# Minibinder mutations against ribosomal protein bS20

A phenylalanine projects from a lysine-rich helical surface at the heart of this site. The target was bS20, a protein of the bacterial small ribosomal subunit, and the binder was a 64-residue helical miniprotein. All structures and binding effects here were computed, not measured.

Target sequence: MARRKTAIRSIRKEKKERAFNKSHRTFLKTAIKRYKKIVSLNDPAEAKKSFAFAISSLDKAACKRLIPKNRVARKKSQLAKLLNKVSATS

Starting binder: SIEEFRKEIDQAKSSDTAFAILRNFATEQIRLNAYKGDDKEHERIIEEAYDLYIERILKIKAAQ

A model of the two together, with the target as the first chain:
């Protein structure tokens, strides 16, 4: 019966997505913490590199609906403000 | 695997190389933890990898 095969595939897909989303959220938590630490080193080149990586990870989370887009936009703004502090000395 | 990361990161001669090593390792760890589901170990491994990366970029800068 086609409905049962589709339901089984849907259950497997949801479980795989849930596990990957959880793994991604855990990584993102650390990535943001360490970005703040890297910014505190007052090295614009390293801060920009870490910022780009954190932004990319946030955008992936938004695409997968791990985090509401409004919260992602707010978090991106917070990270950008930290980066501006490092860059302001130019 | 974190031990292999440590060896690779210790040999990185530039911050760009060190970052590439970190990015590749993190991407693989997200995939691996999706299979195993050990969140505490995953968090610990990523935190250690980041700390080793930060230590390495500081050493590279000090050597210049």
């Amino acid at each position: 019966m086609a409905r049962r095969k589709t339901a089984i595939r849907s259950i497997r897909k949801e479980k795989k997505e849930r596990a990957f989303n959880k793994s991604h959220r855990t990584f993102l938590k650390t990535a943001i913490k360490r970005y703040k630490k890297i910014v505190s080193l007052n090295d614009p080149a390293e801060a920009k590199k870490s910022f780009a990586f954190a932004i990319s990870s946030l955008d992936k989370a938004a695409c997968k609906r791990l985090i509401p887009k409004n919260r992602v936009a707010r978090k991106k703004s917070q990270l950008a403000k930290l980066l501006n502090k490092v860059s302001a000395t130019s | 695997s974190i031990e292999e990361f440590r060896k690779e990161i210790d040999q990185a001669k530039s911050s760009d190389t060190a970052f590439a090593i970190l990015r590749n390792f993190a991407t693989e760890q997200i995939r691996l933890n999706a299979y195993k589901g050990d969140d505490k170990e995953h968090e610990r491994i990523i935190e250690e990898a980041y700390d080793l990366y930060i230590e390495r970029i500081l050493k590279i800068k000090a050597a210049q």

Mutations were always in the binder. Each trial was compared with the baseline, the best design up to that point.

## Trial 1

Consider Ala26 to Val, Ile30 to Thr and Lys36 to Gly. Ala26 had touched target Phe27, Ile30 had lain against target Phe20, Ser23, His24 and Phe27, and loop residue Lys36 had no lasting partner. Relative to the starting design, predicted affinity was raised, and all three were kept.

Val26 reached both target Phe27 and Phe53, while Thr30 retained Phe27 and the backbone hydrogen bond with Ser23. Valine's extra methyl groups may have filled space between the rings, though no mutation was tested alone.

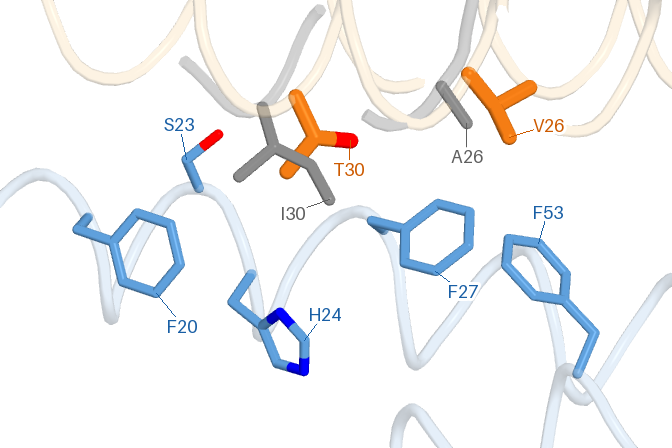
Ile30 to Thr and Ala26 to Val (old side chains gray, new orange), with target Phe20, Ser23, His24, Phe27 and Phe53 in blue. The close-ups each come from a single predicted structure, whose polar contacts are dashed; only those that persist from model to model count as bonds in the text.

## Trial 2

Ser15 to Gln and Asp16 to Ala changed the polar partners of target Glu46 and Lys49. Thr30 to Met and Ala34 to Leu enlarged residues facing target Ser23, Phe27 and Phe20. The effect on predicted binding was strongly negative. No reliable complex emerged, possibly reflecting crowding and the loss of Asp16's salt bridge.

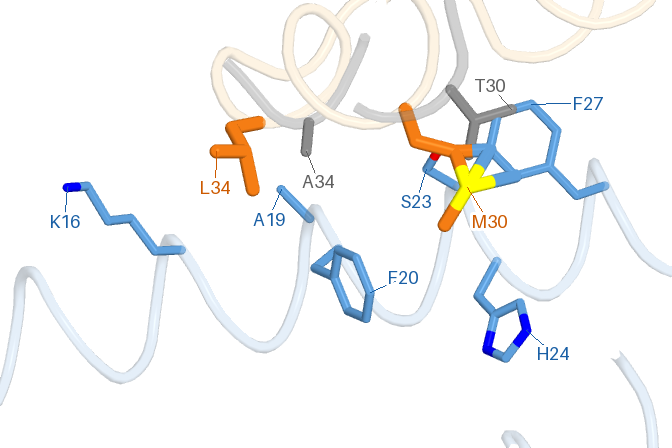
Thr30 to Met and Ala34 to Leu near target Phe20, Ser23 and Phe27.

## Trial 3

Asp16 to Met and Asn33 to Ser replaced residues that had bonded to target Lys49 and Ser23, respectively. For this pair, the computed verdict was highly unfavorable. The binder's placement became uncertain. Methionine cannot form a salt bridge, and serine may have been too short to reach its partner.

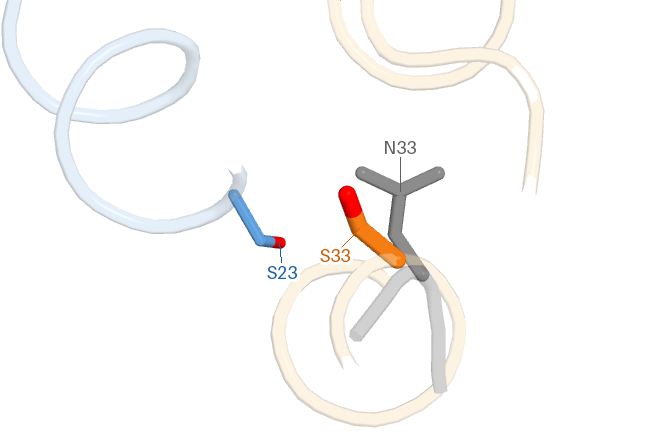
Asn33 to Ser beside target Ser23, overlaid on the baseline pose.

## Trial 4

The mutations were Arg23 to Gln, Asp39 to Glu and Ile54 to Leu. Arg23 had rested on target Phe53, Asp39 had paired with target Lys22, and Ile54 had touched target Lys37 and Ile38. Against the baseline, they sharply lowered predicted affinity. There was no dependable pose to explain the cost of these fairly mild substitutions.

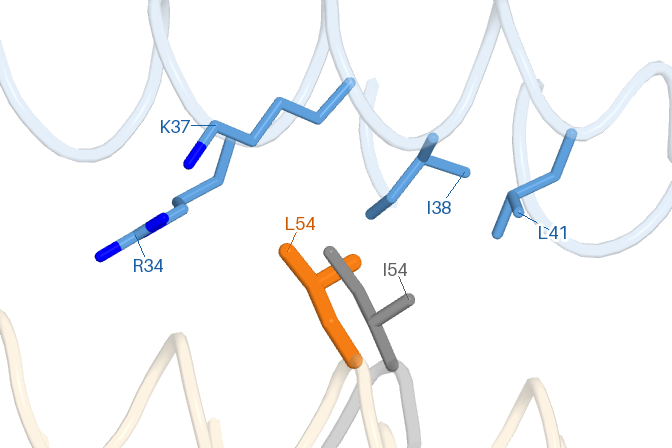
Ile54 to Leu near target Lys37, Ile38 and Leu41.

## Trial 5

Consider Asn33 to Leu and Tyr53 to Lys. Asn33 had hydrogen-bonded to target Ser23, and Tyr53 to target Glu46 while leaning on Ile38. Expected affinity was greatly lowered, and the binding geometry was unresolved. Losing the amide's hydrogen bond or the ring's packing could have been responsible.

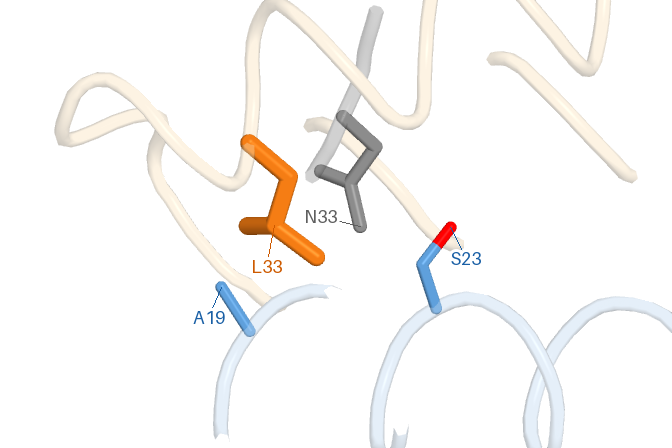
Asn33 to Leu beside target Ala19 and Ser23.

## Trial 6

Ser15 to Tyr, Arg23 to Tyr, Ala34 to Ile and Ile54 to Trp altered contacts with target Glu46, Phe53, Phe20 and the Lys37–Ile38 pair, respectively. The modelled effect on binding was severely negative. The binder found no convincing position, perhaps because the added bulk held the helices apart.

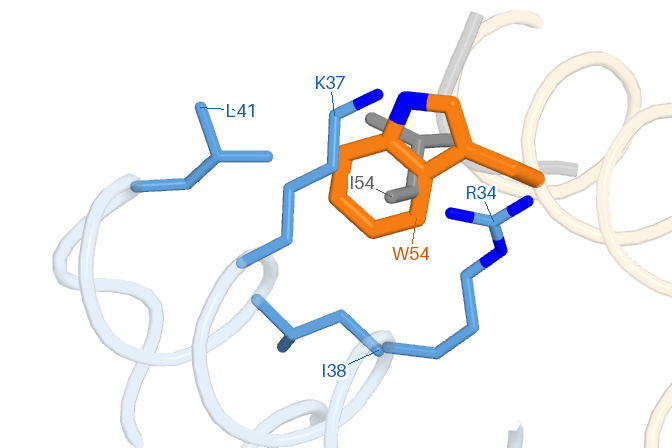
Ile54 to Trp near target Arg34, Lys37 and Ile38.

## Trial 7

Asp39 to Glu, Glu47 to Asp and Tyr50 to Phe lay along the binder's third helix. The old residues had met target Lys22; Thr30, Lys33 and Arg34; and Ala31, Arg34 and Ile38, respectively. The predicted binding verdict was neutral, so the baseline stayed.

Glu39 traded its salt bridge for a hydrogen bond to target Thr26, Asp47 paired with target Lys33 and Arg34, and Phe50 still covered target Ala31 and Arg34. Conserving the charges and the ring probably let gains and losses balance.

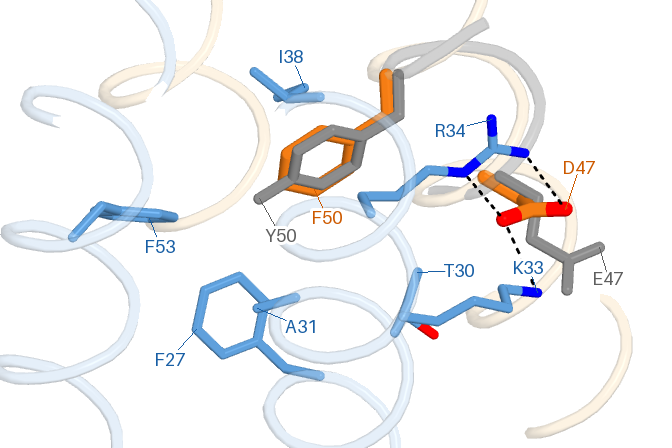
Tyr50 to Phe and Glu47 to Asp near target Ala31, Lys33 and Arg34.

## Trial 8

Arg23 to Phe and Thr27 to Leu changed residues that had touched or grazed target Phe53. Ile46 to Tyr replaced a contact with target Phe27 and Thr30, and Tyr53 to His one with target Ile38 and Glu46. Compared with the baseline, the set lowered predicted affinity substantially.

Phe23 kept target Phe53, but Leu27 had no stable partner and His53 lost the bond to target Glu46. Tyr46 lay on target Thr26, Phe27 and Thr30, and may have disturbed binder Thr30 and His42, which both left that phenylalanine.

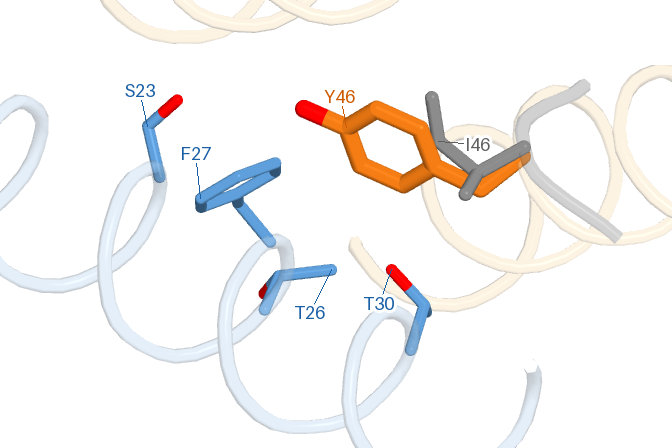
Ile46 to Tyr near target Thr26, Phe27 and Thr30.

## Trial 9

Consider Thr30 to Asn, Ala34 to Val and Asp39 to Thr, at positions contacting target Ser23 and Phe27, Phe20, and Lys22, respectively. Computed affinity fell far below the baseline.

Asn30 hydrogen-bonded to target Ser23 and His24, and Val34 touched target Phe20 and His24. Thr39 still met target Lys22 but formed no salt bridge. Burying a polar amide or crowding position 34 may have outweighed the new contacts.

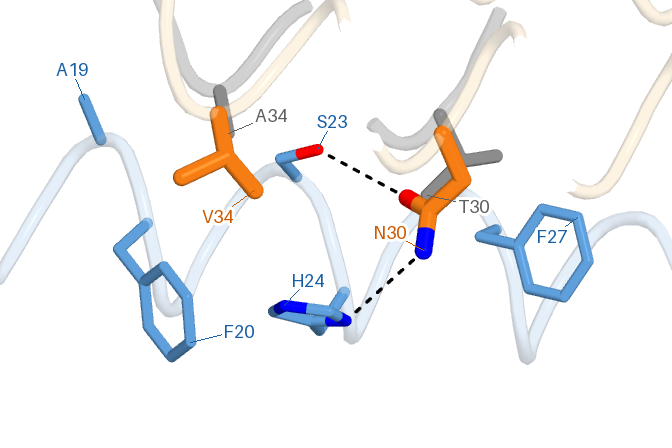
Thr30 to Asn and Ala34 to Val near target Phe20, Ser23 and His24.

## Trial 10

This trial combined Phe19 to Gln, Glu43 to His, Ile57 to Trp and Lys61 to Arg. On the target, Phe19 had covered Lys49 and Phe53, Glu43 had paired with Lys29, Ile57 had touched Glu46, and Lys61 had brushed Asp43. The effect on expected binding was strongly negative. No trustworthy arrangement was found, plausibly because an aromatic contact and a charge pair disappeared together.

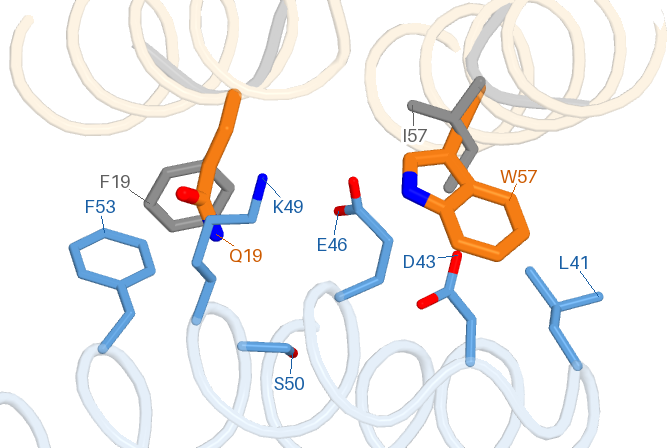
Phe19 to Gln and Ile57 to Trp on the baseline pose, near target Glu46, Lys49 and Phe53.

## Trial 11

Asp39 to Leu and Glu43 to Met replaced the salt-bridge partners of target Lys22 and Lys29. Tyr50 to Arg replaced a ring lying on target Ala31, Arg34 and Ile38. Looking at all three, the predicted verdict was very unfavorable. The pose was uncertain, but removing two acids and adding a base probably suited this positive surface poorly.

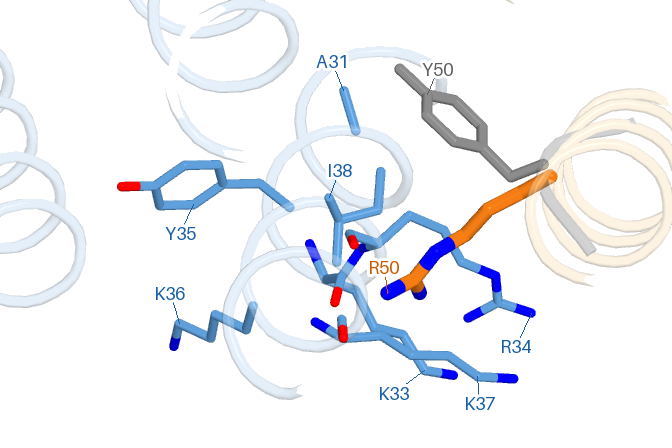
Tyr50 to Arg on the baseline pose, near target Ala31, Arg34 and Ile38.

## Trial 12

Asn33 to His and Ala34 to Leu altered contacts with target Ser23 and Phe20, while Asp51 to Glu lengthened an acid bridging target Arg34 and Lys37. Against the baseline, they markedly lowered modelled affinity. The binder could not be placed reliably. Every trial enlarging Ala34 had fared badly, suggesting limited room, although other mutations always came along.

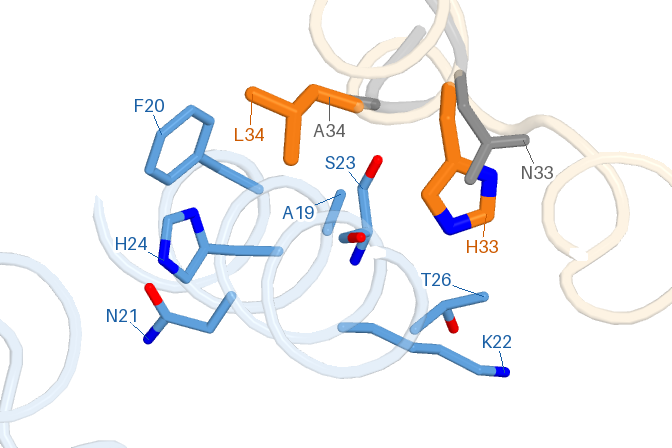
Ala34 to Leu and Asn33 to His on the baseline pose, near target Phe20 and Ser23.

## Trial 13

Consider Asp16 to Asn and Ile46 to Leu. Asp16 had formed a salt bridge with target Lys49, and Ile46 had sat against target Phe27 and Thr30. Predicted affinity was raised, and both entered the baseline.

Asn16 held target Lys49 through a hydrogen bond, and Leu46 rested on target Thr30. Binder Glu43 gained contact with target Thr26, and binder Glu47 a salt bridge to target Arg34. Leucine's different branching may have helped the helix settle, despite some lost packing nearby.

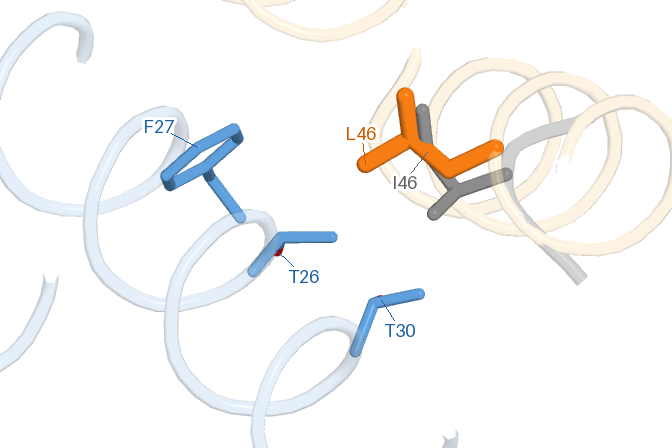
Ile46 to Leu near target Thr26, Phe27 and Thr30.

## Trial 14

Ser1 to Gly and Ile21 to Leu changed residues without persistent target contacts. They came with Thr27 to Met, where threonine had grazed target Phe27, and Asp39 to Glu, opposite target Lys22. The effect on predicted binding was positive, and all four were carried forward.

Met27 spanned target Phe27 and Phe53, Glu39 hydrogen-bonded to target Thr26, and binder His42 regained hydrogen bonds to target Ser23. Flexible, nonpolar methionine suits aromatic surfaces and plausibly contributed, but its effect was not isolated.

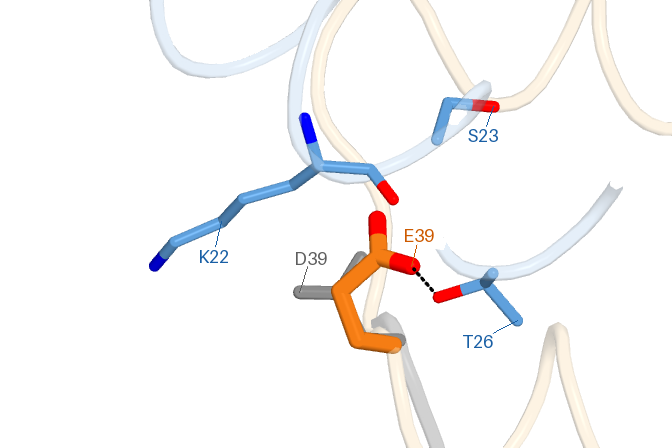
Asp39 to Glu near target Lys22, Ser23 and Thr26.

## Trial 15

The mutations were Val26 to Leu, Tyr35 to Glu and Glu39 to Asp. On the target, Val26 had touched Phe27 and Phe53, Tyr35 had skimmed Ala19, and Glu39 had met Lys22 and Thr26. The computed verdict was neutral, and none was kept. Leu26 and Asp39 preserved their predecessors' contacts, which likely explained the tie, while Glu35 had no steady partner.

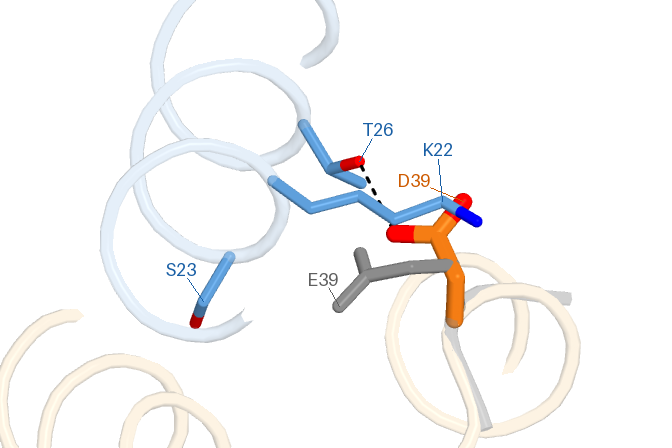
Glu39 to Asp near target Lys22, Ser23 and Thr26.

## Trial 16

Val26 to Tyr changed the contact with target Phe27 and Phe53. Glu39 to Asn, Glu47 to His and Tyr53 to Val replaced residues bonded to target Thr26, the Lys33–Arg34 pair and Glu46, respectively. Relative to the baseline, they steeply lowered predicted affinity.

The binder shifted, with Tyr26 hydrogen-bonding to target His24 and His47 to target Thr30, while Asn39 and Val53 largely disengaged. The larger ring and lost salt bridges may have pulled the helices out of register.

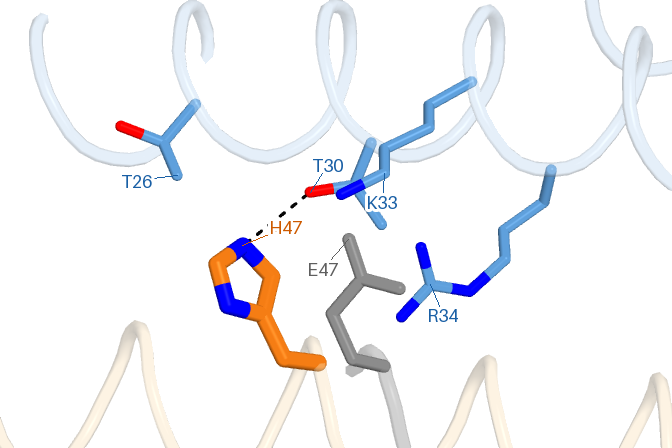
Glu47 to His near target Thr30, Lys33 and Arg34.

## Trial 17

Consider Lys7 to Arg, His42 to Phe and Glu47 to Asn. Lys7 had lacked a regular partner, His42 had bonded to target Ser23 and touched Thr26, and Glu47 had paired with target Lys33 and Arg34. Expected affinity was essentially neither raised nor lowered, leaving the baseline in place.

Phe42 covered target Ser23 and Thr26, and Asn47 hydrogen-bonded to target Arg34. These contacts apparently made up for the lost ones.

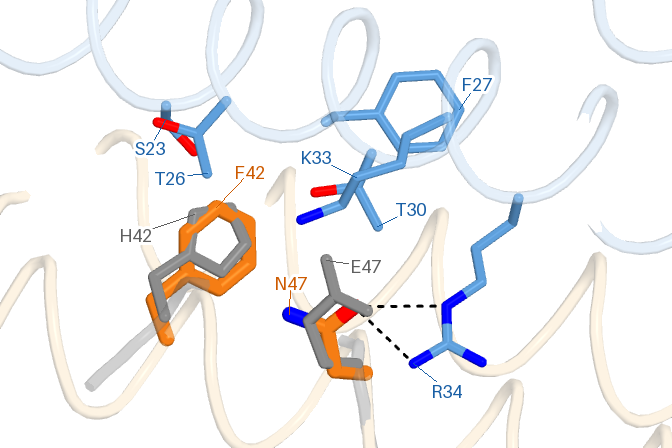
His42 to Phe and Glu47 to Asn near target Ser23, Thr26 and Arg34.

## What the target wants from a binder

The best design came from trial 14 and included the mutations of trials 1 and 13. Its predicted binding was far better than the starting binder's, with a confidently modelled interface.

Final binder: GIEEFRKEIDQAKSSNTAFALLRNFVMEQTRLNAYGGDEKEHERILEEAYDLYIERILKIKAAQ

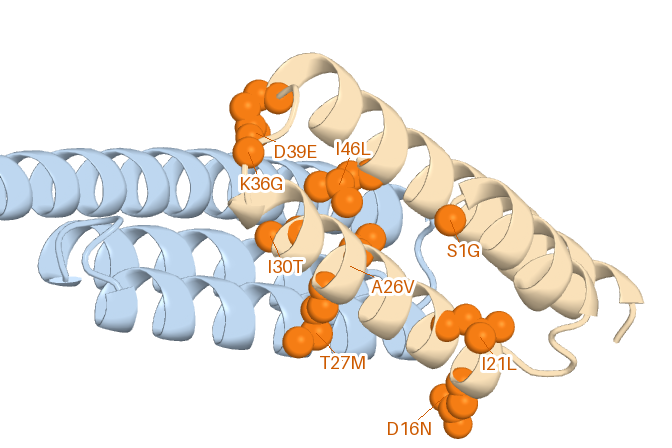
The final complex, with the target pale blue, the binder pale orange and side chains that differ from the start as orange spheres.

The predictions favored nonpolar cover for target Phe27 and Phe53: Phe19, valine or leucine at 26, and Met27, assisted by Arg23. Around target Phe20 and Ser23, they favored compact Thr30, Asn33 and Ala34, with a histidine or phenylalanine ring at 42.

Along the binder's third helix, Leu46, an aromatic residue at 50 and Ile54 supplied packing. Acids at 39, 43, 47 and 51 faced the target's lysines and Arg34, although asparagine was tolerated at 47. Binder Ser15, Asn16 and Tyr53 hydrogen-bonded to target Glu46 and Lys49.

Because mutations came in groups, individual preferences remained inferences. The predictions argued against enlarging position 34, replacing Asn33 or Tyr53, putting large rings at 26, 46 or 54, and making the third helix much more positive.